The target is a pyridoxamine 5'-phosphate oxidase N-terminal domain-containing protein from Eubacteriales.

Target sequence: MKNLENVKKLFQDRESVKIFSTVSKEGEIHSIVAGSIMVIDDDTMAVAEVFMNTTCANLENNNKAALLAVKGMESYLVNATMQKRHTDGQLYDNVAKQFAAMNMQIKSVITFTIDKIYDESAGPNGGKQLF

Starting minibinder sequence: SPSKLTDEQVIAIAKEYVKANDLEYNEYVALREEDGWRVVVNLQDEDGKLESYAYIYLDKDGKVEFFQRFGNG

Predicted structure:
């Protein structure tokens, strides 16, 4: 998300609500409130897999996901494609250490390639594609 | 300046918040932040499997600023 600092800022804001959406094999949309969405770089986002659940099962069948951040009237949607589920390496180790400090274990860190970004904020620019 | 509260005092505040809101958590971790605290509240079953978690944010004086729950579906 080069030159989209407001999008990056909102996803990194502790007060924003982050929603992570996936699609089942049958085409059913599944959404959860996520506590672990991370901005890795301009092209990459990540999510820590804390639970085994429907979301991870969906990603095994369909690698498309949506990441949404909302705070007040400001909102951005990222359409993304799963890149890899990391169970070792530096990214995994760093995230696992952060969760261990909270007395939690993670299964993996899942990285996503950013495909598109939309402005979903309330107002006249809602729905506008930014990337 | 850092908060003058201890981890134990912060956890006691979080436990009172959890009880007052009819929430269920059995593990508490206090994390000191620059402008207050984040208390991580977990629910683990008898086998140690995490069932849910949330964050309770406190200011430097121990006043609850906001509460965030996360889904696991």
């Amino acid at each position: 998300m080069k030159n989209l600092e407001n999008v990056k800022k909102l996803f990194q804001d502790r007060e924003s609500v982050k929603i992570f959406s996936t699609v089942s094999k049958e085409g059913e949309i599944h959404s959860i409130v996520a506590g672990s969405i991370m901005v890795i770089d301009d092209d990459t986002m990540a999510v820590a897999e804390v639970f085994m659940n429907t979301t991870c099962a969906n990603l095994e069948n369909n690698n498309k996901a949506a990441l949404l951040a909302v705070k007040g009237m400001e909102s951005y949607l990222v359409n993304a494609t799963m890149q890899k589920r990391h169970t070792d390496g530096q990214l995994y180790d760093n995230v696992a250490k952060q969760f261990a400090a909270m007395n939690m274990q993670i299964k993996s860190v899942i990285t996503f390639t950013i495909d598109k970004i939309y402005d979903e904020s309330a107002g006249p620019n809602g729905g506008k594609q930014l990337f | 300046s850092p908060s003058k509260l201890t981890d134990e005092q912060v956890i006691a505040i979080a436990k009172e918040y959890v009880k007052a809101n009819d929430l269920e958590y059995n593990e508490y971790v206090a994390l000191r932040e620059e402008d207050g605290w984040r208390v991580v509240v977990n629910l683990q079953d008898e086998d140690g499997k995490l069932e849910s978690y949330a964050y309770i944010y406190l200011d430097k004086d121990g006043k609850v600023e906001f509460f965030q729950r996360f889904g696991n579906g």

All structures and outcomes here are computed predictions about the binding interface, not measurements.

The first variant changes the binder's phenylalanine 70 to aspartate and asparagine 72 to valine. In the starting design, our baseline, Phe70 lies against target Ala34 and Gly35, and Asn72 against target Phe51. Predicted affinity falls. Val72 still meets Phe51 and Asp70 hydrogen-bonds to the Gly35 backbone, but that bond may not repay the cost of stripping water from a charge.

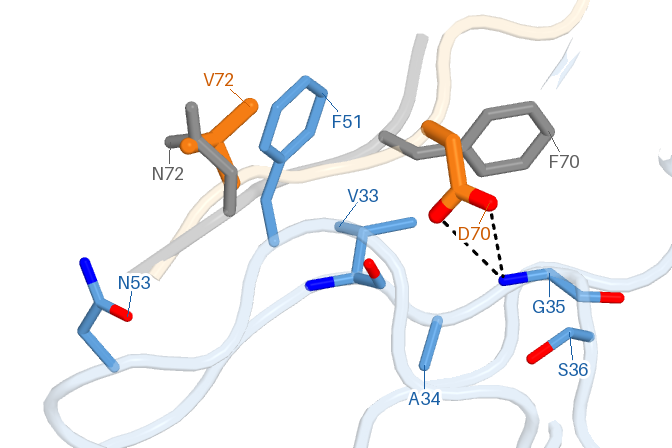
Phenylalanine 70 to aspartate and asparagine 72 to valine (old side chains gray, new orange), near target Ala34, Gly35 and Phe51 (blue). Throughout, dashed lines are the polar contacts of just the one model drawn; some don't hold up in repeat predictions, and the text doesn't count them.

Next, tyrosine 57 goes to lysine, glutamine 68 to isoleucine and phenylalanine 70 to asparagine. On the target, Tyr57 rests against Arg14, Gln68 hydrogen-bonds to the Arg14 and Ser16 backbones, and Phe70 covers Ala34 and Gly35. The combination is computed to be strongly unfavorable. No reliable bound arrangement emerges, so contacts cannot explain why.

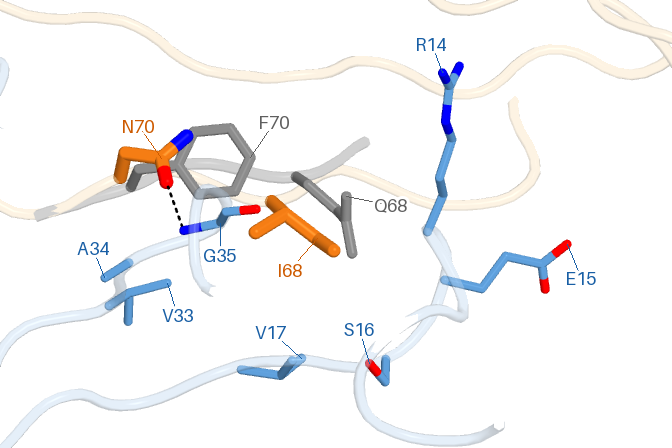
Glutamine 68 to isoleucine and phenylalanine 70 to asparagine, near target Arg14, Ser16, Ala34 and Gly35.

Another variant changes glutamate 33 to aspartate, tyrosine 55 to phenylalanine and tyrosine 57 to lysine. Glu33 forms a salt bridge with target Arg14, which Tyr57 also touches, while Tyr55 meets target Met102. Predicted affinity drops. Asp33 keeps its bridge, but Phe55 and Lys57 only graze the target, and binder Glu65 loses its own bridge to Arg14. Lysine probably suits this positive neighbor less well than a ring does.

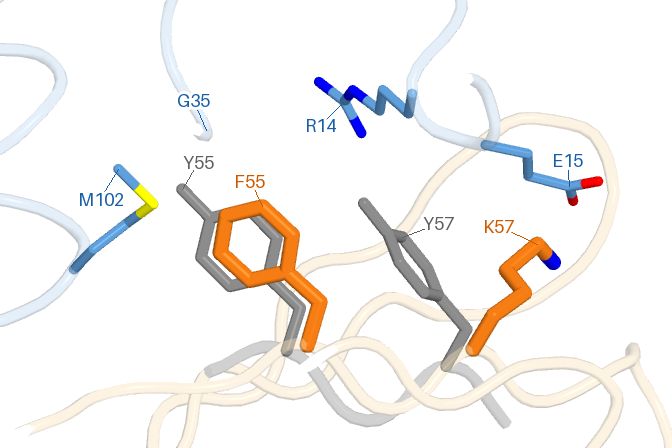
Tyrosine 55 to phenylalanine and tyrosine 57 to lysine, near target Arg14, Glu15 and Met102.

Glutamate 33 to serine alters the same Arg14 partner, alongside arginine 69 to threonine at a position that brushes target Val33. Predicted affinity is essentially unchanged. Thr69 remains peripheral and Ser33 makes no lasting contact, suggesting that this salt bridge is dispensable.

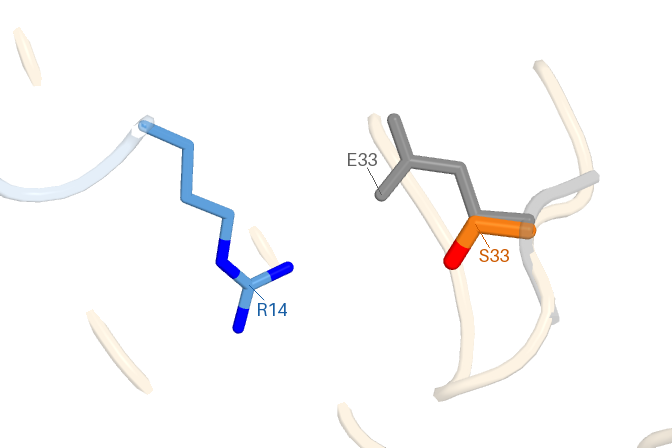
Glutamate 33 to serine, beside target Arg14.

Tyrosine 57 to tryptophan and phenylalanine 66 to lysine replace the rings against target Arg14 and Glu15, respectively. The pair is computed to be unfavorable. Trp57 still meets Arg14 and Lys66 bonds to the Glu15 backbone, but binder Gln68 loses its bond to target Ser16, among other losses. Either substitution could be unsettling its neighbors.

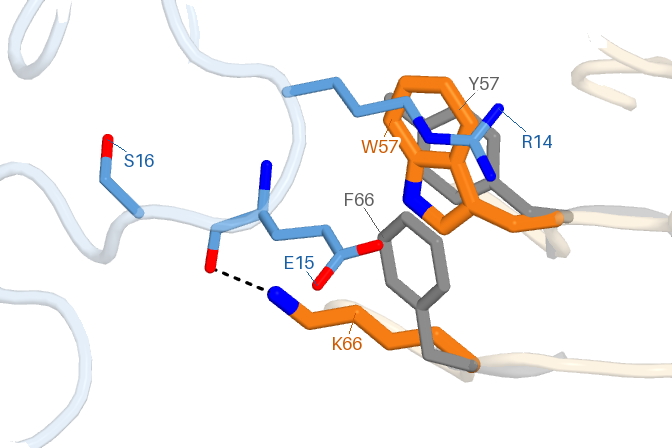
Tyrosine 57 to tryptophan and phenylalanine 66 to lysine, near target Arg14, Glu15 and Ser16.

The next variant takes tyrosine 55 to phenylalanine, phenylalanine 70 to tryptophan and glycine 71 to isoleucine. The original rings touch target Met102, Ala34 and Gly35, and Gly71 shares a backbone hydrogen bond with target Val33. Predicted affinity falls. Trp70 extends onto Val33, but Ile71 loses the backbone bond, and binder Val29 and Leu31 come off Met102. The added bulk may shift how the binder sits.

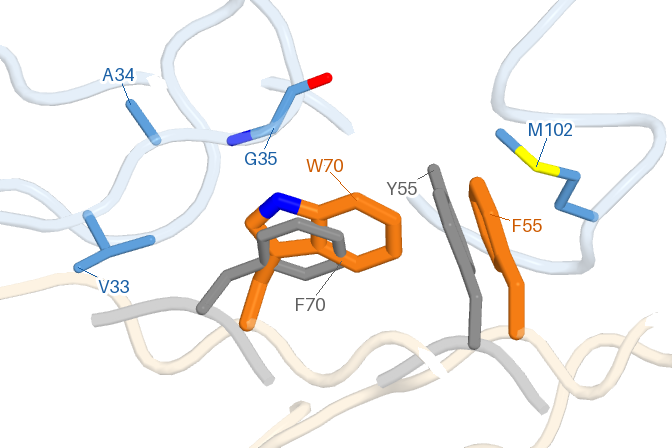
Phenylalanine 70 to tryptophan and tyrosine 55 to phenylalanine, near target Val33, Ala34, Gly35 and Met102.

Glutamate 24 to aspartate comes with glycine 71 to serine. Glu24 has no stable target partner, whereas Gly71 has its backbone bond to Val33. Predicted affinity rises, and this variant becomes the baseline. Ser71 keeps that bond, and its hydroxyl also reaches the Val33 backbone. Since Asp24 stays out of contact, serine is the likelier contributor, though it is not tested alone.

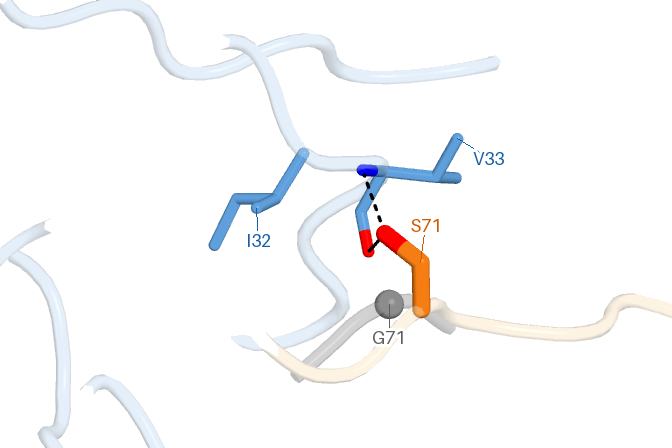
Glycine 71 to serine, beside target Ile32 and Val33.

On this baseline, glutamate 51 goes to lysine, serine 52 to alanine and phenylalanine 66 to histidine. The first two skim target Phe51, and Phe66 leans on target Glu15. The computed effect is about neutral. Contacts persist, with histidine's flat ring apparently standing in for phenylalanine's.

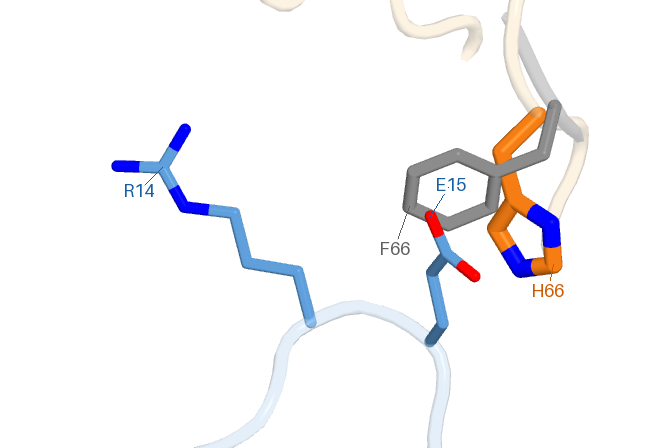
Phenylalanine 66 to histidine, near target Arg14 and Glu15.

Aspartate 47 to lysine changes a loop residue with no regular target contact, while tyrosine 55 to phenylalanine changes a ring against target Met102. Predicted affinity holds level. Phe55 still meets the methionine, although binder Leu31 no longer does, so the tyrosine hydroxyl seems unnecessary.

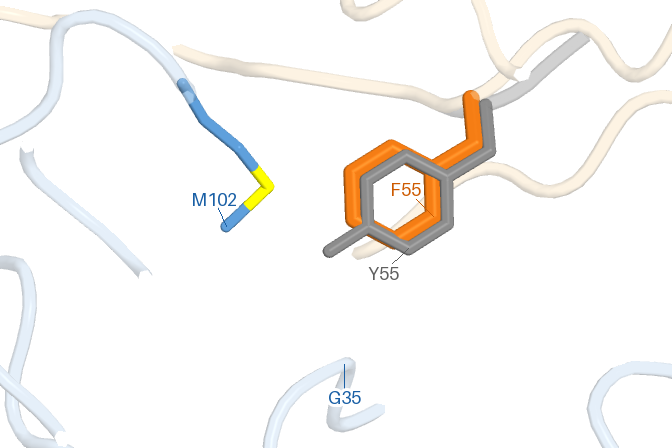
Tyrosine 55 to phenylalanine, near target Gly35 and Met102.

Glutamate 33 to lysine and glutamate 65 to glutamine replace both salt-bridge partners of target Arg14. Predicted affinity hardly moves. Neither new residue keeps hold of the target. Salt bridges exposed to water often contribute little, which may be the case here.

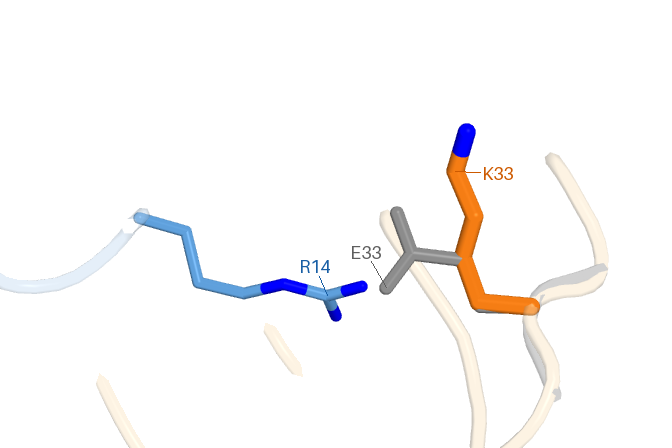
Glutamate 33 to lysine, beside target Arg14.

Arginine 38 to isoleucine is paired with phenylalanine 66 to lysine. Arg38 grazes target Met102, and Phe66 lies on target Glu15. Predicted affinity falls sharply. Ile38 now meets target Arg14, binder Tyr57 shifts its packing from Arg14 to Glu15, and Lys66 bonds to the Glu15 backbone. Both Lys66 variants have lost ground, hinting that this bond is a poor exchange for a ring.

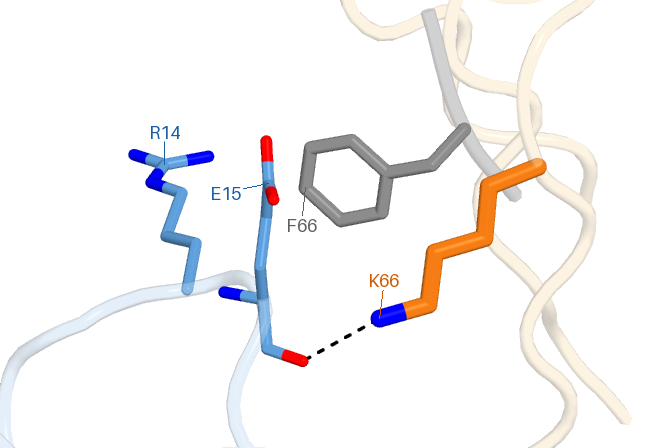
Phenylalanine 66 to lysine, near target Arg14 and Glu15.

Next come tyrosine 57 to glutamate, phenylalanine 66 to leucine and glycine 73 to alanine. The rings touch target Arg14 and Glu15, while the terminal glycine's backbone bonds to target His30, Phe51, Thr54 and Thr55. The set is computed to be highly unfavorable. Glu57 scarcely reaches Arg14, Leu66 stays on Glu15, and Ala73 trades the His30 and Phe51 bonds for one to target Asn53. Lost aromatic packing or a displaced terminus could be responsible.

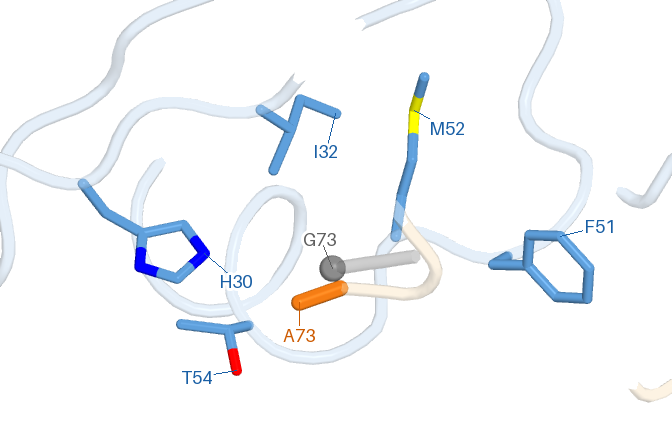
Glycine 73 to alanine, near target His30, Phe51 and Thr54.

Glutamate 33 to glutamine and serine 71 to histidine alter the bridge partner of target Arg14 and the hydrogen-bond partner of target Val33. Predicted affinity declines. Both interactions vanish, and His71 merely brushes target Phe51. Because earlier variants tolerate losing Glu33, histidine is the more probable cause.

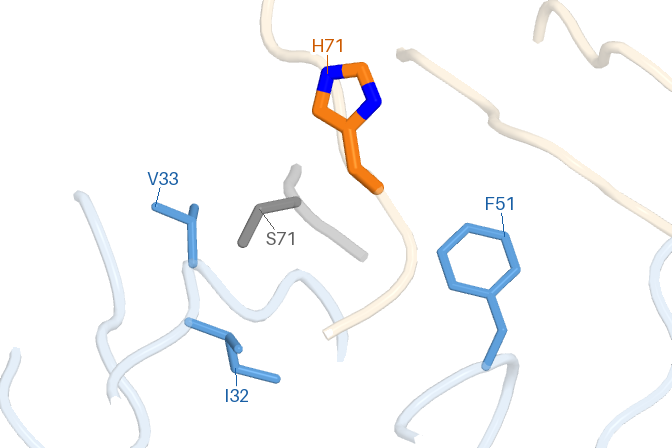
Serine 71 to histidine, near target Ile32, Val33 and Phe51.

Another variant changes glutamate 27 to methionine, glutamate 65 to arginine and serine 71 to threonine. The originals bond to target Asn103, Arg14 and Val33, respectively. The result is computed to be unfavorable. Met27 nearly loses Asn103, and Arg65 bridges to target Glu15 but sits near the like charge of Arg14. Thr71 preserves serine's bonds and packs against Val33, so the cost may lie with the other substitutions.

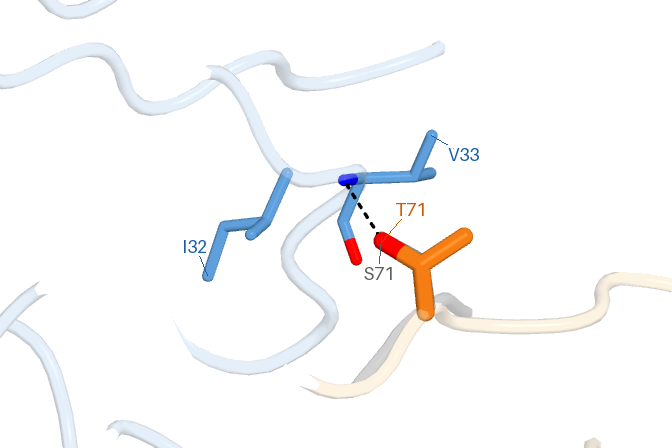
Serine 71 to threonine, beside target Ile32 and Val33.

Glutamine 44 to lysine is combined with phenylalanine 66 to histidine and arginine 69 to glutamine. On the target, Gln44 lightly touches Asn103, Phe66 rests on Glu15, and Arg69 skims Val33. The combination is computed to be favorable and becomes the baseline. Lys44 hydrogen-bonds to the Asn103 backbone, while His66 and Gln69 keep their predecessors' contacts. Lysine's longer reach is a plausible explanation, although no variant isolates it.

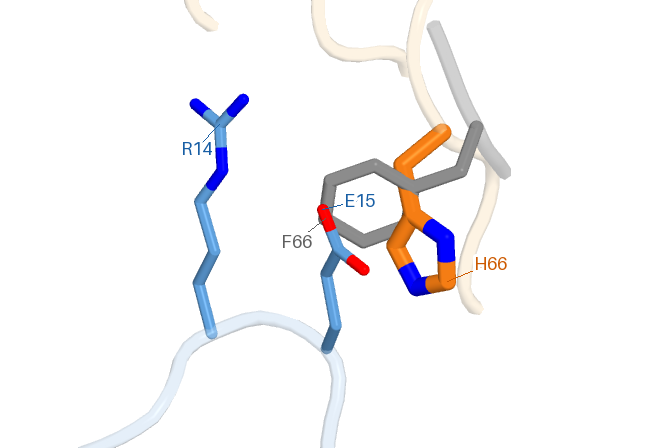
Phenylalanine 66 to histidine, beside target Arg14 and Glu15.

Asparagine 42 to tyrosine and lysine 44 to histidine replace side chains bonded to the backbones of target Met102 and Asn103. Predicted affinity drops steeply. Tyr42 retains the Met102 bond and touches target Met104, but His44 loses contact and binder Leu50 comes off Met104. Histidine may be too short, and tyrosine may crowd the site.

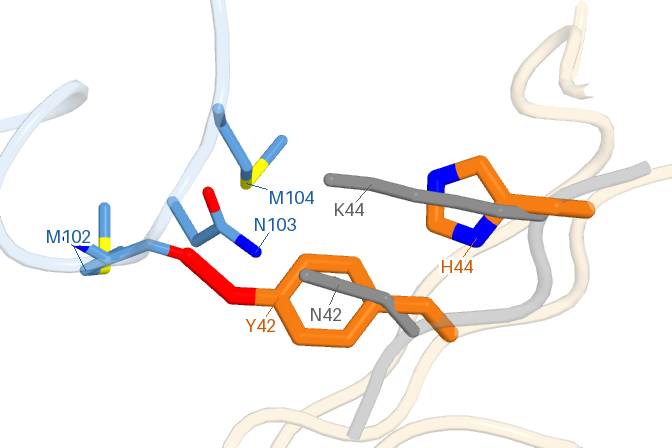
Asparagine 42 to tyrosine and lysine 44 to histidine, near target Met102, Asn103 and Met104.

Leucine 31 to valine and tyrosine 55 to arginine both change residues lying against target Met102. The pair is computed to be very unfavorable. The shorter Val31 hardly reaches the methionine, and Arg55 instead bonds to the backbone of target Gly35. The likely cost is the loss of nonpolar cover around Met102.

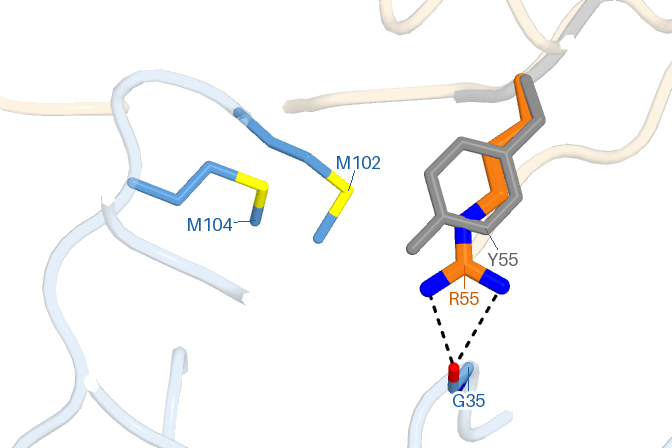
Tyrosine 55 to arginine, near target Gly35, Met102 and Met104.

The best design carries glutamate 24 to aspartate, glutamine 44 to lysine, phenylalanine 66 to histidine, arginine 69 to glutamine and glycine 71 to serine. Its predicted affinity is far above the starting design's, and its interface is modelled with confidence.

Final sequence: SPSKLTDEQVIAIAKEYVKANDLDYNEYVALREEDGWRVVVNLKDEDGKLESYAYIYLDKDGKVEHFQQFSNG

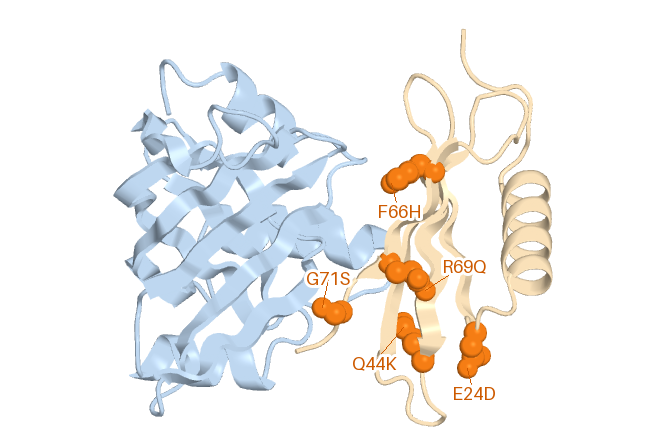
The final complex, with the target pale blue, the binder pale orange and side chains that differ from the start as orange spheres.

The predictions favor a binder that surrounds target Met102 with Val29, Leu31, Val40 and tyrosine or phenylalanine at 55, and covers target Phe51 and Met104 with Leu50 and Tyr53. They also favor modest rings elsewhere: Tyr57 against target Arg14, histidine or phenylalanine at 66 against target Glu15, and Phe70 over target Ala34 and Gly35. Hydrogen bonds to the target's backbone complete the fit, from binder Asn42, Lys44, Gln68, the small Ser71 and the backbone of Gly73. The salt bridges to Arg14 appear optional.

Because substitutions come in groups, and binder positions 29, 40, 50 and 53 are never varied, these preferences are inferences. Within that limit, the predictions argue against replacing the rings at 55, 57, 66 or 70 with charged side chains, and against adding bulk at 42 or 71.